User: What surface of the target does the binder cover?

Reply: A mostly helical face of an HTH arsR-type domain-containing protein from Rhizobium, combining a stretch near its N-terminus with helices further along the chain. All structures and outcomes here are computed, so experiments might show otherwise.

User: These are the starting sequences.

Target: MIDNRNTARQSALLTAICNESRLKILSVLLDDEVTAGNLATVVGLSQSATSQRLAKVRHLKLVTVRREAQTLWYSTDNIAVIKILTLLEELGREGVCCR

Minibinder: SRREELEELLTLINVAIRILNAILNGGEADKEEKIDIIKFAYDYSEKEAKEALKNVKSDPELREAIRKHIEFFEKKKKEVEAALQ

Here is the predicted structure of the unmutated complex.
């Protein structure tokens, strides 16, 4: 079997994005720039659990952060994240519509 | 095209499932593929990922995380396959 290293790396990136808690966070960030506090409220996690997840996705370069005074605003401009999430959301909507 | 994007996604899902199963059960995947997925999906350093792979049989937290990922991808695979019909 011939391994395509680029395909395996892309699958690893897909797996990084498709973590249940990361998906919730990344989906919110797909639509708008948010603070960690607002994100915790929207996804239904504690502030500390949300901060831990944000630190991980930031380290993986899946999100970016902008500082405004003492406030951090999170968003994503990662093309792979945007493409994958948009496709997954379209599948979810079609599944709901076609139930 | 949307179809081409869905076919590419399906390919990546299948590769992810293969590598994740190989980590759990010792199936077909290069050591490098296993290490990459542990590094990126579970936020390990390269050193930590190599150690985690050596000890995966006795690491119930990592094994459960991998099982949950396989379950998620199996569900998404069915959704993608239905969309391609």
């Amino acid at each position: 079997m011939i391994d395509n290293r680029n395909t395996a790396r892309q699958s690893a990136l897909l797996t990084a994005i498709c973590n249940e808690s990361r998906l919730k966070i990344l989906s919110v960030l797909l639509d708008d720039e948010v603070t960690a506090g607002n994100l915790a409220t929207v996804v239904g996690l504690s502030q500390s659990a949300t901060s831990q997840r944000l630190a991980k996705v930031r380290h993986l370069k899946l999100v970016t952060v902008r500082r405004e005074a003492q406030t951090l605003w999170y968003s994503t401009d990662n093309i792979a994240v945007i493409k994958i999430l948009t496709l997954l959301e379209e599948l979810g909507r079609e599944g709901v519509c076609c139930r | 095209s949307r179809r081409e994007e869905l076919e590419e996604l399906l390919t990546l899902i299948n590769v992810a499932i293969r590598i994740l199963n190989a980590i759990l059960n010792g199936g077909e995947a290069d050591k490098e593929e296993k290490i990459d997925i542990i590094k990126f999906a579970y936020d390990y350093s390269e050193k930590e990922a190599k150690e985690a792979l050596k000890n995966v049989k006795s690491d119930p937290e990592l094994r459960e995380a991998i099982r949950k990922h396989i379950e998620f991808f199996e569900k998404k695979k069915k959704e993608v396959e239905a969309a391609l019909q």

Each trial mutates the running best, initially this minibinder. Is binding weaker or stronger with Glu79Met?

Reply: Neither, by prediction. In binder helix 4, Glu79 only grazes target Leu91. Methionine packs against Leu91 and Cys98, but this greasier contact brings no evident gain.

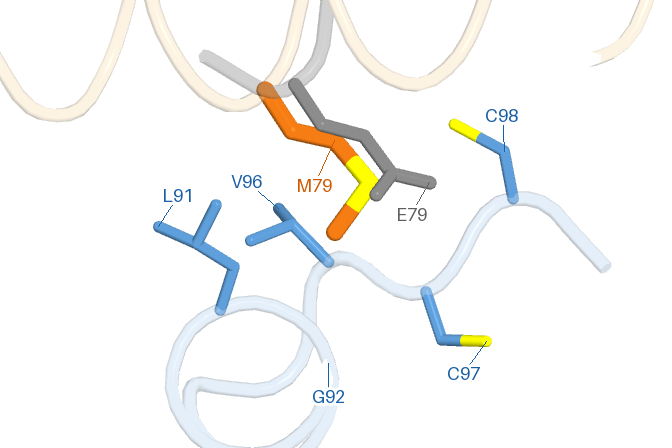
Glu79Met near target Leu91 and Cys98, with the old side chain gray, the new one orange and target residues blue. In every panel, a dashed line is a polar contact in that particular model; the text counts only contacts that most of the models share.

User: Would Ile37His strengthen the binder's grip?

Reply: No, predicted binding stays roughly level. In binder helix 2, histidine keeps isoleucine's packing on target Ala12 and Thr15, reaches Ser11 and hydrogen-bonds to Thr15. Burying a more polar side chain may offset that bond.

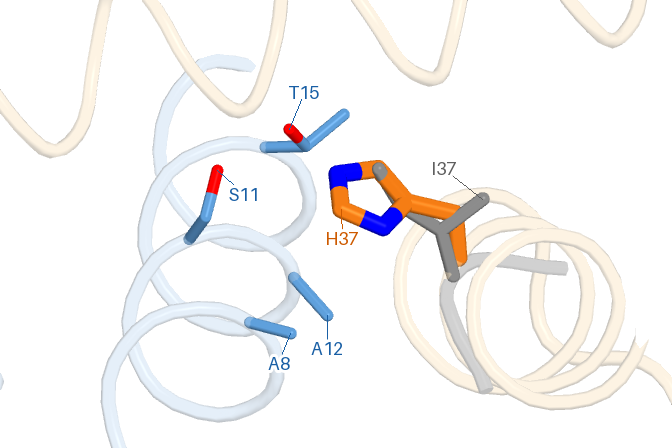
Ile37His with target Ser11, Ala12 and Thr15.

User: Is Glu32Asp harmful or helpful to the complex?

Reply: Roughly neutral in the model. Glu32, in binder helix 2, forms a salt bridge with target Arg5, while the shorter aspartate has no lasting contact. That bridge seems dispensable.

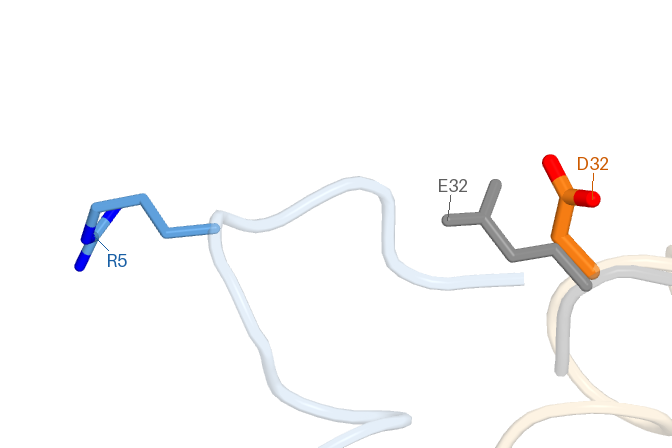
Glu32Asp with target Arg5.

User: Would the binder bind better or worse after Phe40Lys?

Reply: Better, the predictions say. In binder helix 2, phenylalanine rests on target Ala12. Lysine keeps that contact and reaches Leu60, while its backbone hydrogen-bonds to target Arg22. A flexible chain may fit here more easily than a rigid ring. Phe40Lys joins the running best.

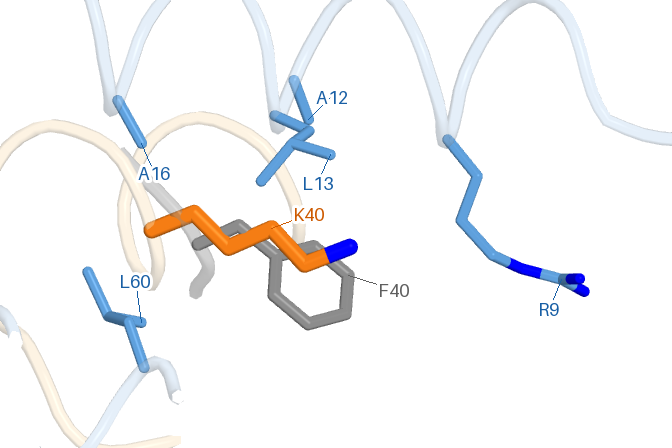
Phe40Lys with target Ala12, Ala16 and Leu60.

User: Is the Glu79Asp variant a weaker or stronger partner?

Reply: Apparently neither, as modelled. Aspartate sits against target Leu91, which glutamate only brushes, but a charged group has little to offer a leucine.

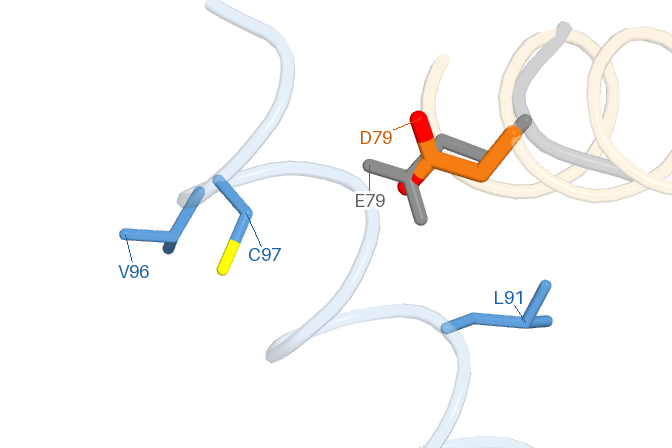
Glu79Asp with target Leu91, Val96 and Cys97.

User: Weaker or stronger with Ala41Tyr?

Reply: Much weaker, by prediction. Alanine, in binder helix 2, nestles against target Thr15. Tyrosine adds packing on Asn19 and a bond from its backbone to Arg22, and binder Asp43 reaches target His59. However, binder His69 loses its hydrogen bond to target Thr15's backbone. The ring probably crowds a tight junction, and alanine stays.

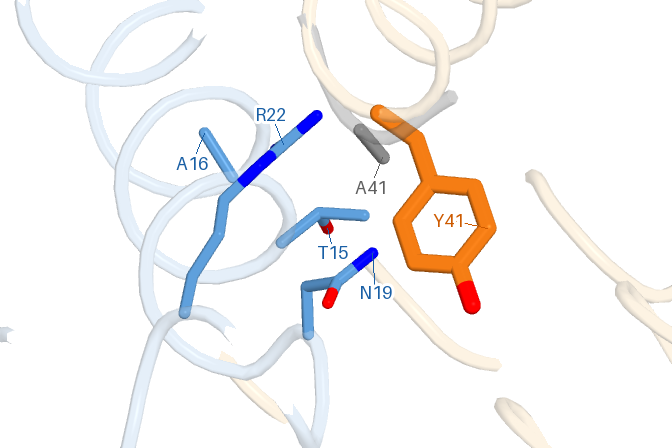
Ala41Tyr with target Thr15, Asn19 and Arg22.

User: Would Ala16Ile strengthen the grip?

Reply: No, it greatly weakens the predicted grip. In binder helix 1, alanine lightly touches target Ser11 and Thr15. Isoleucine presses on Ser11 and Leu14, and binder Leu12 also reaches Leu14. Meanwhile, binder Leu9 leaves target Leu14, Leu12 loses its backbone bond to Ser11, and binder Val15 leaves Ser11. The branched side chain likely wedges the helix out of position, and alanine stays.

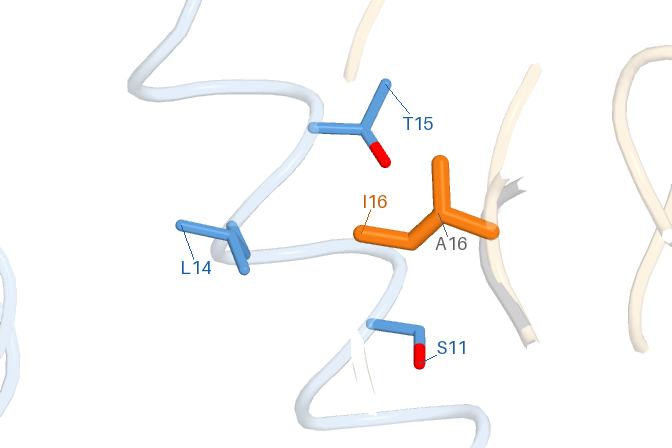
Ala16Ile with target Ser11, Leu14 and Thr15.

User: Is Glu5Arg harmful or helpful?

Reply: Neither, in the model. In binder helix 1, arginine retains glutamate's packing on target Leu87 and adds a salt bridge to Glu90, while binder Phe72 leaves target Leu23. Water may compete with the bridge, limiting its value.

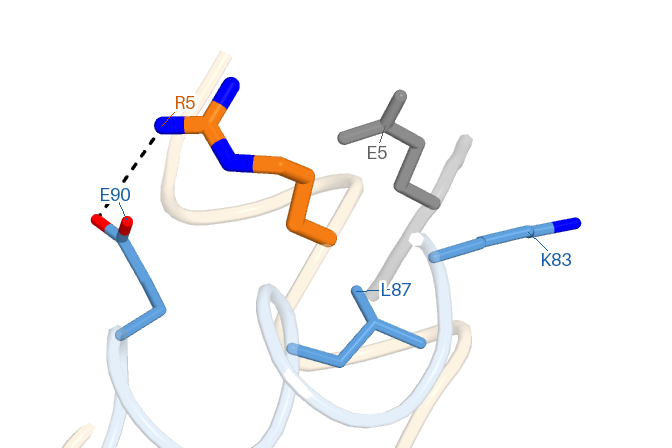
Glu5Arg with target Lys83, Leu87 and Glu90.

User: With Lys40 in place, is binding better or worse after Glu79Met?

Reply: It is expected to be similar. Methionine again turns a glancing touch on target Leu91 into packing, without evident benefit.

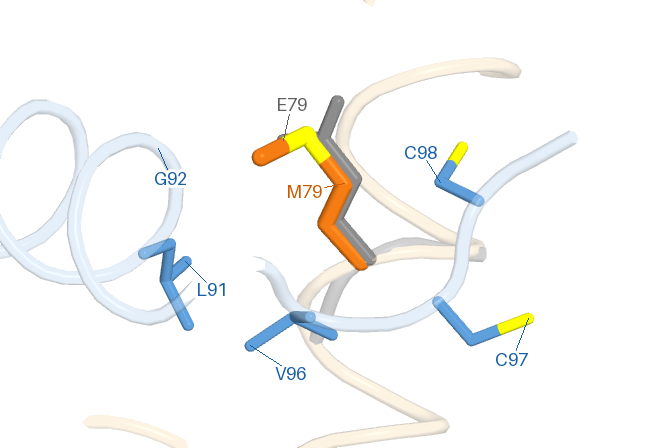
Glu79Met with target Leu91, Val96 and Cys98.

User: Is the Lys75His variant a weaker or stronger partner?

Reply: Neither, by prediction. At this site in binder helix 4, neither side chain holds a steady contact with the target, which probably explains the indifference.

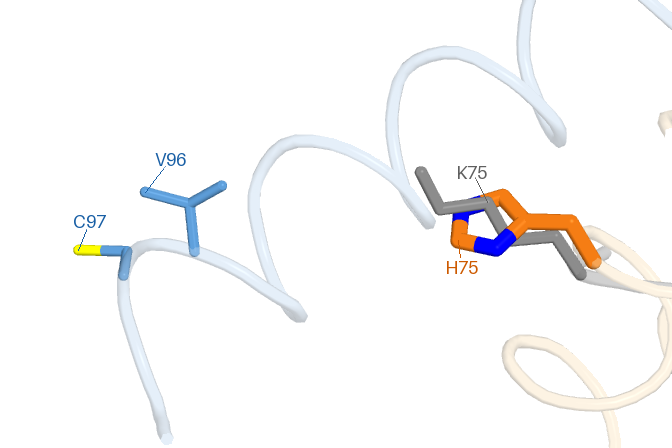
Lys75His with target Val96 and Cys97.

User: Weaker or stronger with Phe73Tyr?

Reply: About equal, as computed. Phenylalanine, in binder helix 4, lies against target Leu14, Thr15 and Cys18. Tyrosine keeps Leu14 and Thr15, gives up Cys18, and hydrogen-bonds to Thr15's side chain and backbone. The polar gains may just balance the lost packing.

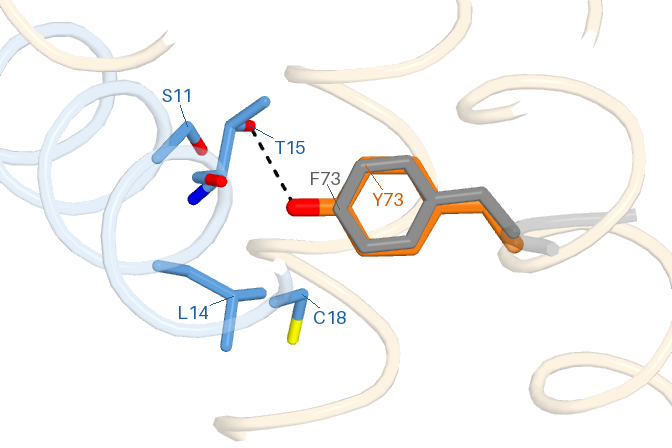
Phe73Tyr with target Leu14, Thr15 and Cys18.

User: Would Asp36Glu strengthen the grip?

Reply: No, modelled binding hardly moves. In binder helix 2, aspartate skims target Arg9 and Ala12. The longer glutamate packs on Ala12 but forms no salt bridge with Arg9.

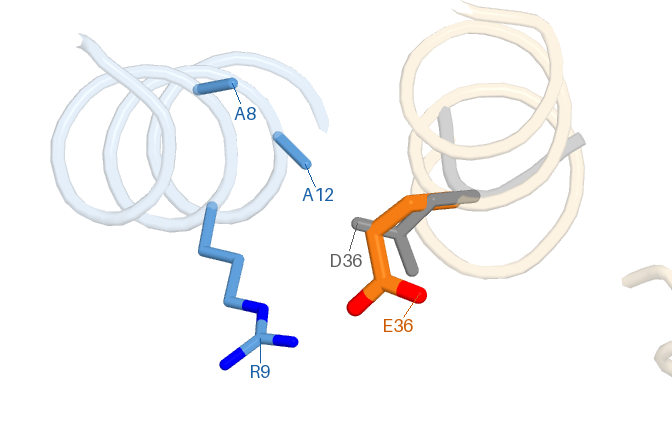
Asp36Glu with target Ala8, Arg9 and Ala12.

User: Is Asp43Ala harmful or helpful?

Reply: Helpful, the model predicts. In a binder loop, aspartate forms a salt bridge with target Arg22 and packs on Lys56. Alanine gives up the bridge, keeps Lys56 and adds Leu60. Binder Lys40 gains target Ala16, binder Phe72 gains target Asn19, and binder Ala41's backbone bonds to Arg22, although Ala41 leaves target Thr15 and binder Leu9 leaves target Leu87. A small nonpolar group may let the loop settle beside the leucine. Asp43Ala joins Phe40Lys in the running best.

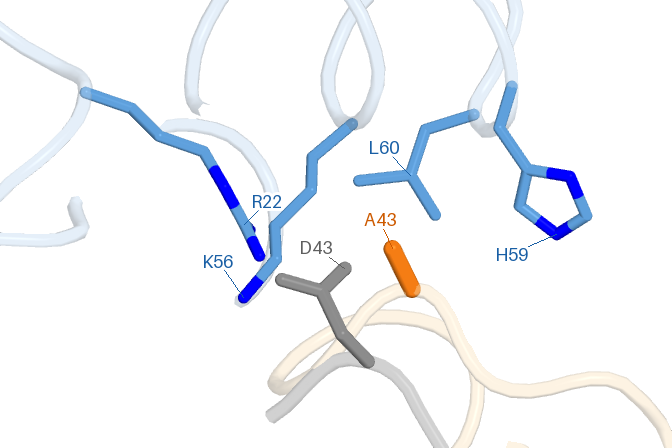
Asp43Ala with target Arg22, Lys56 and Leu60.

User: With Ala43 too, is binding better or worse after Glu79Met?

Reply: Again, it is predicted to be similar. Methionine packs on target Leu91, which glutamate grazes, and binder Leu9 regains Leu87. Binder Leu12 and Lys76 lose target Thr7 and Cys18 respectively, so the changes may cancel.

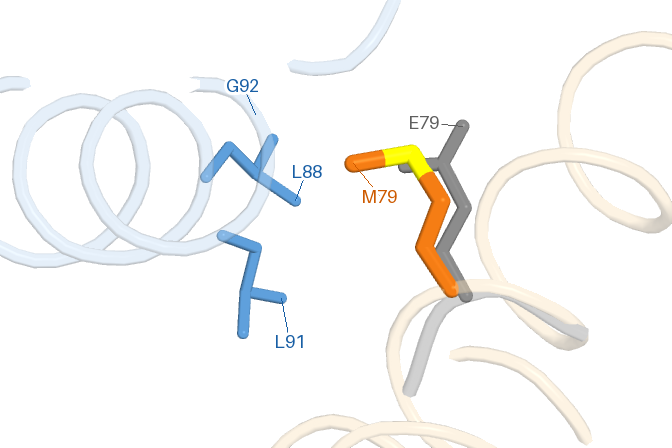
Glu79Met with target Leu88, Leu91 and Gly92.

User: Is the Glu5Asp variant a weaker or stronger partner?

Reply: Neither, it appears from the model. Aspartate keeps glutamate's packing on target Lys83 and Leu87 and adds a salt bridge to Lys83. As with arginine here, a new charge pair seems to count for little.

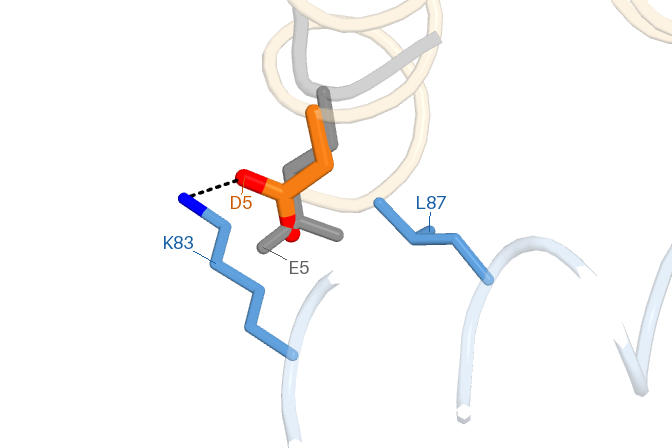
Glu5Asp with target Lys83 and Leu87.

User: Weaker or stronger with Ile37His on this running best?

Reply: Neither, by prediction. Histidine keeps target Ala12, trades Thr15 for Ser11, and hydrogen-bonds to Ser11 and Ala12's backbone. Binder Leu9, Ala16 and Glu79 also gain contacts. These additions don't explain the unchanged outcome.

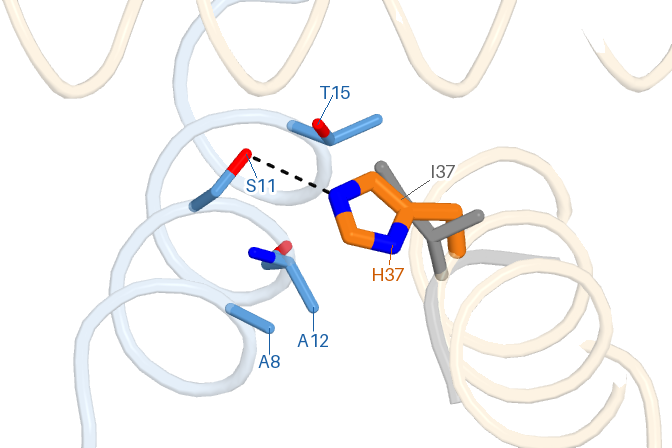
Ile37His with target Ser11, Ala12 and Thr15.

User: Would Phe73Asp strengthen the grip?

Reply: No, it weakens the predicted grip. The ring covers target Leu14, Thr15 and Cys18, whereas aspartate scarcely reaches Cys18. Binder Leu9 and Ile13 gain target Leu87 and Leu14 respectively, while binder Val15 loses target Thr7. Since tyrosine is tolerated, this largely nonpolar patch probably needs a bulky, uncharged cover.

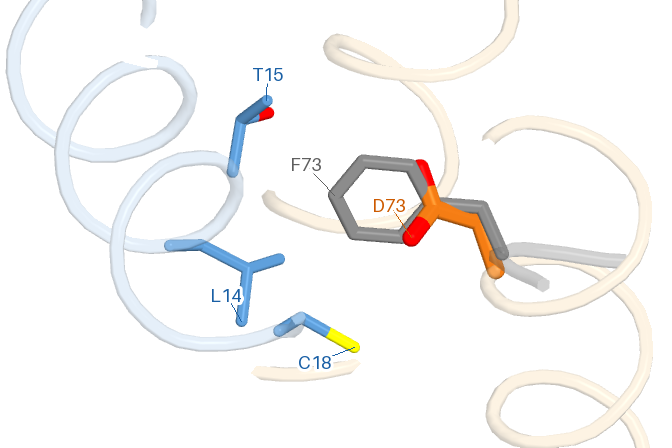
Phe73Asp with target Leu14, Thr15 and Cys18.

User: Which design is best overall?

Reply: The one carrying Phe40Lys and Asp43Ala. Its interface is confidently modelled, and it is predicted to bind far better than the starting design.

Final sequence: SRREELEELLTLINVAIRILNAILNGGEADKEEKIDIIKKAYAYSEKEAKEALKNVKSDPELREAIRKHIEFFEKKKKEVEAALQ

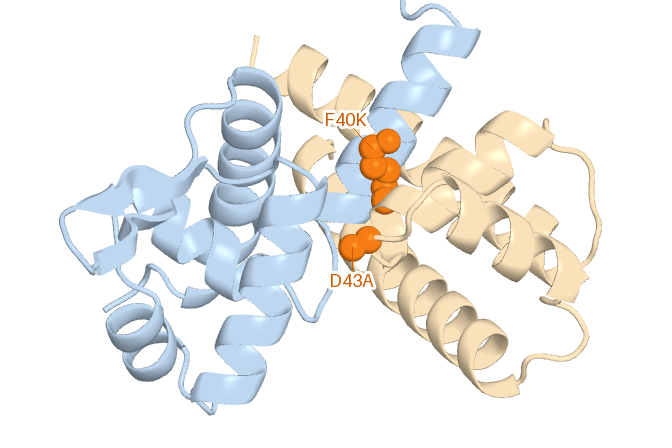
The whole final complex, with the target pale blue, the binder pale orange and the Phe40Lys and Asp43Ala side chains as orange spheres.

User: What does this target want from a binder?

Reply: The predictions favor a close fit along target Ser11 to Arg22. Binder Leu9, Leu12, Val15, Ile37, His69, Phe72 and Phe73 supply much of the packing, though most of these go unvaried. Binder position 73 suits an aromatic ring, either phenylalanine or tyrosine, and position 37 accepts isoleucine or histidine.

Near target Leu60, the predictions favor flexible lysine at binder position 40 and small, uncharged alanine at 43, with the backbone of binder residues 40 and 41 bonding to target Arg22. The substitutions tried at binder positions 5, 32, 36, 75 and 79 make little difference, even when they add or remove a salt bridge.

They disfavor aspartate in place of the ring at binder position 73 and, above all, added bulk at binder positions 16 and 41, where alanine appears to leave room for the surrounding contacts.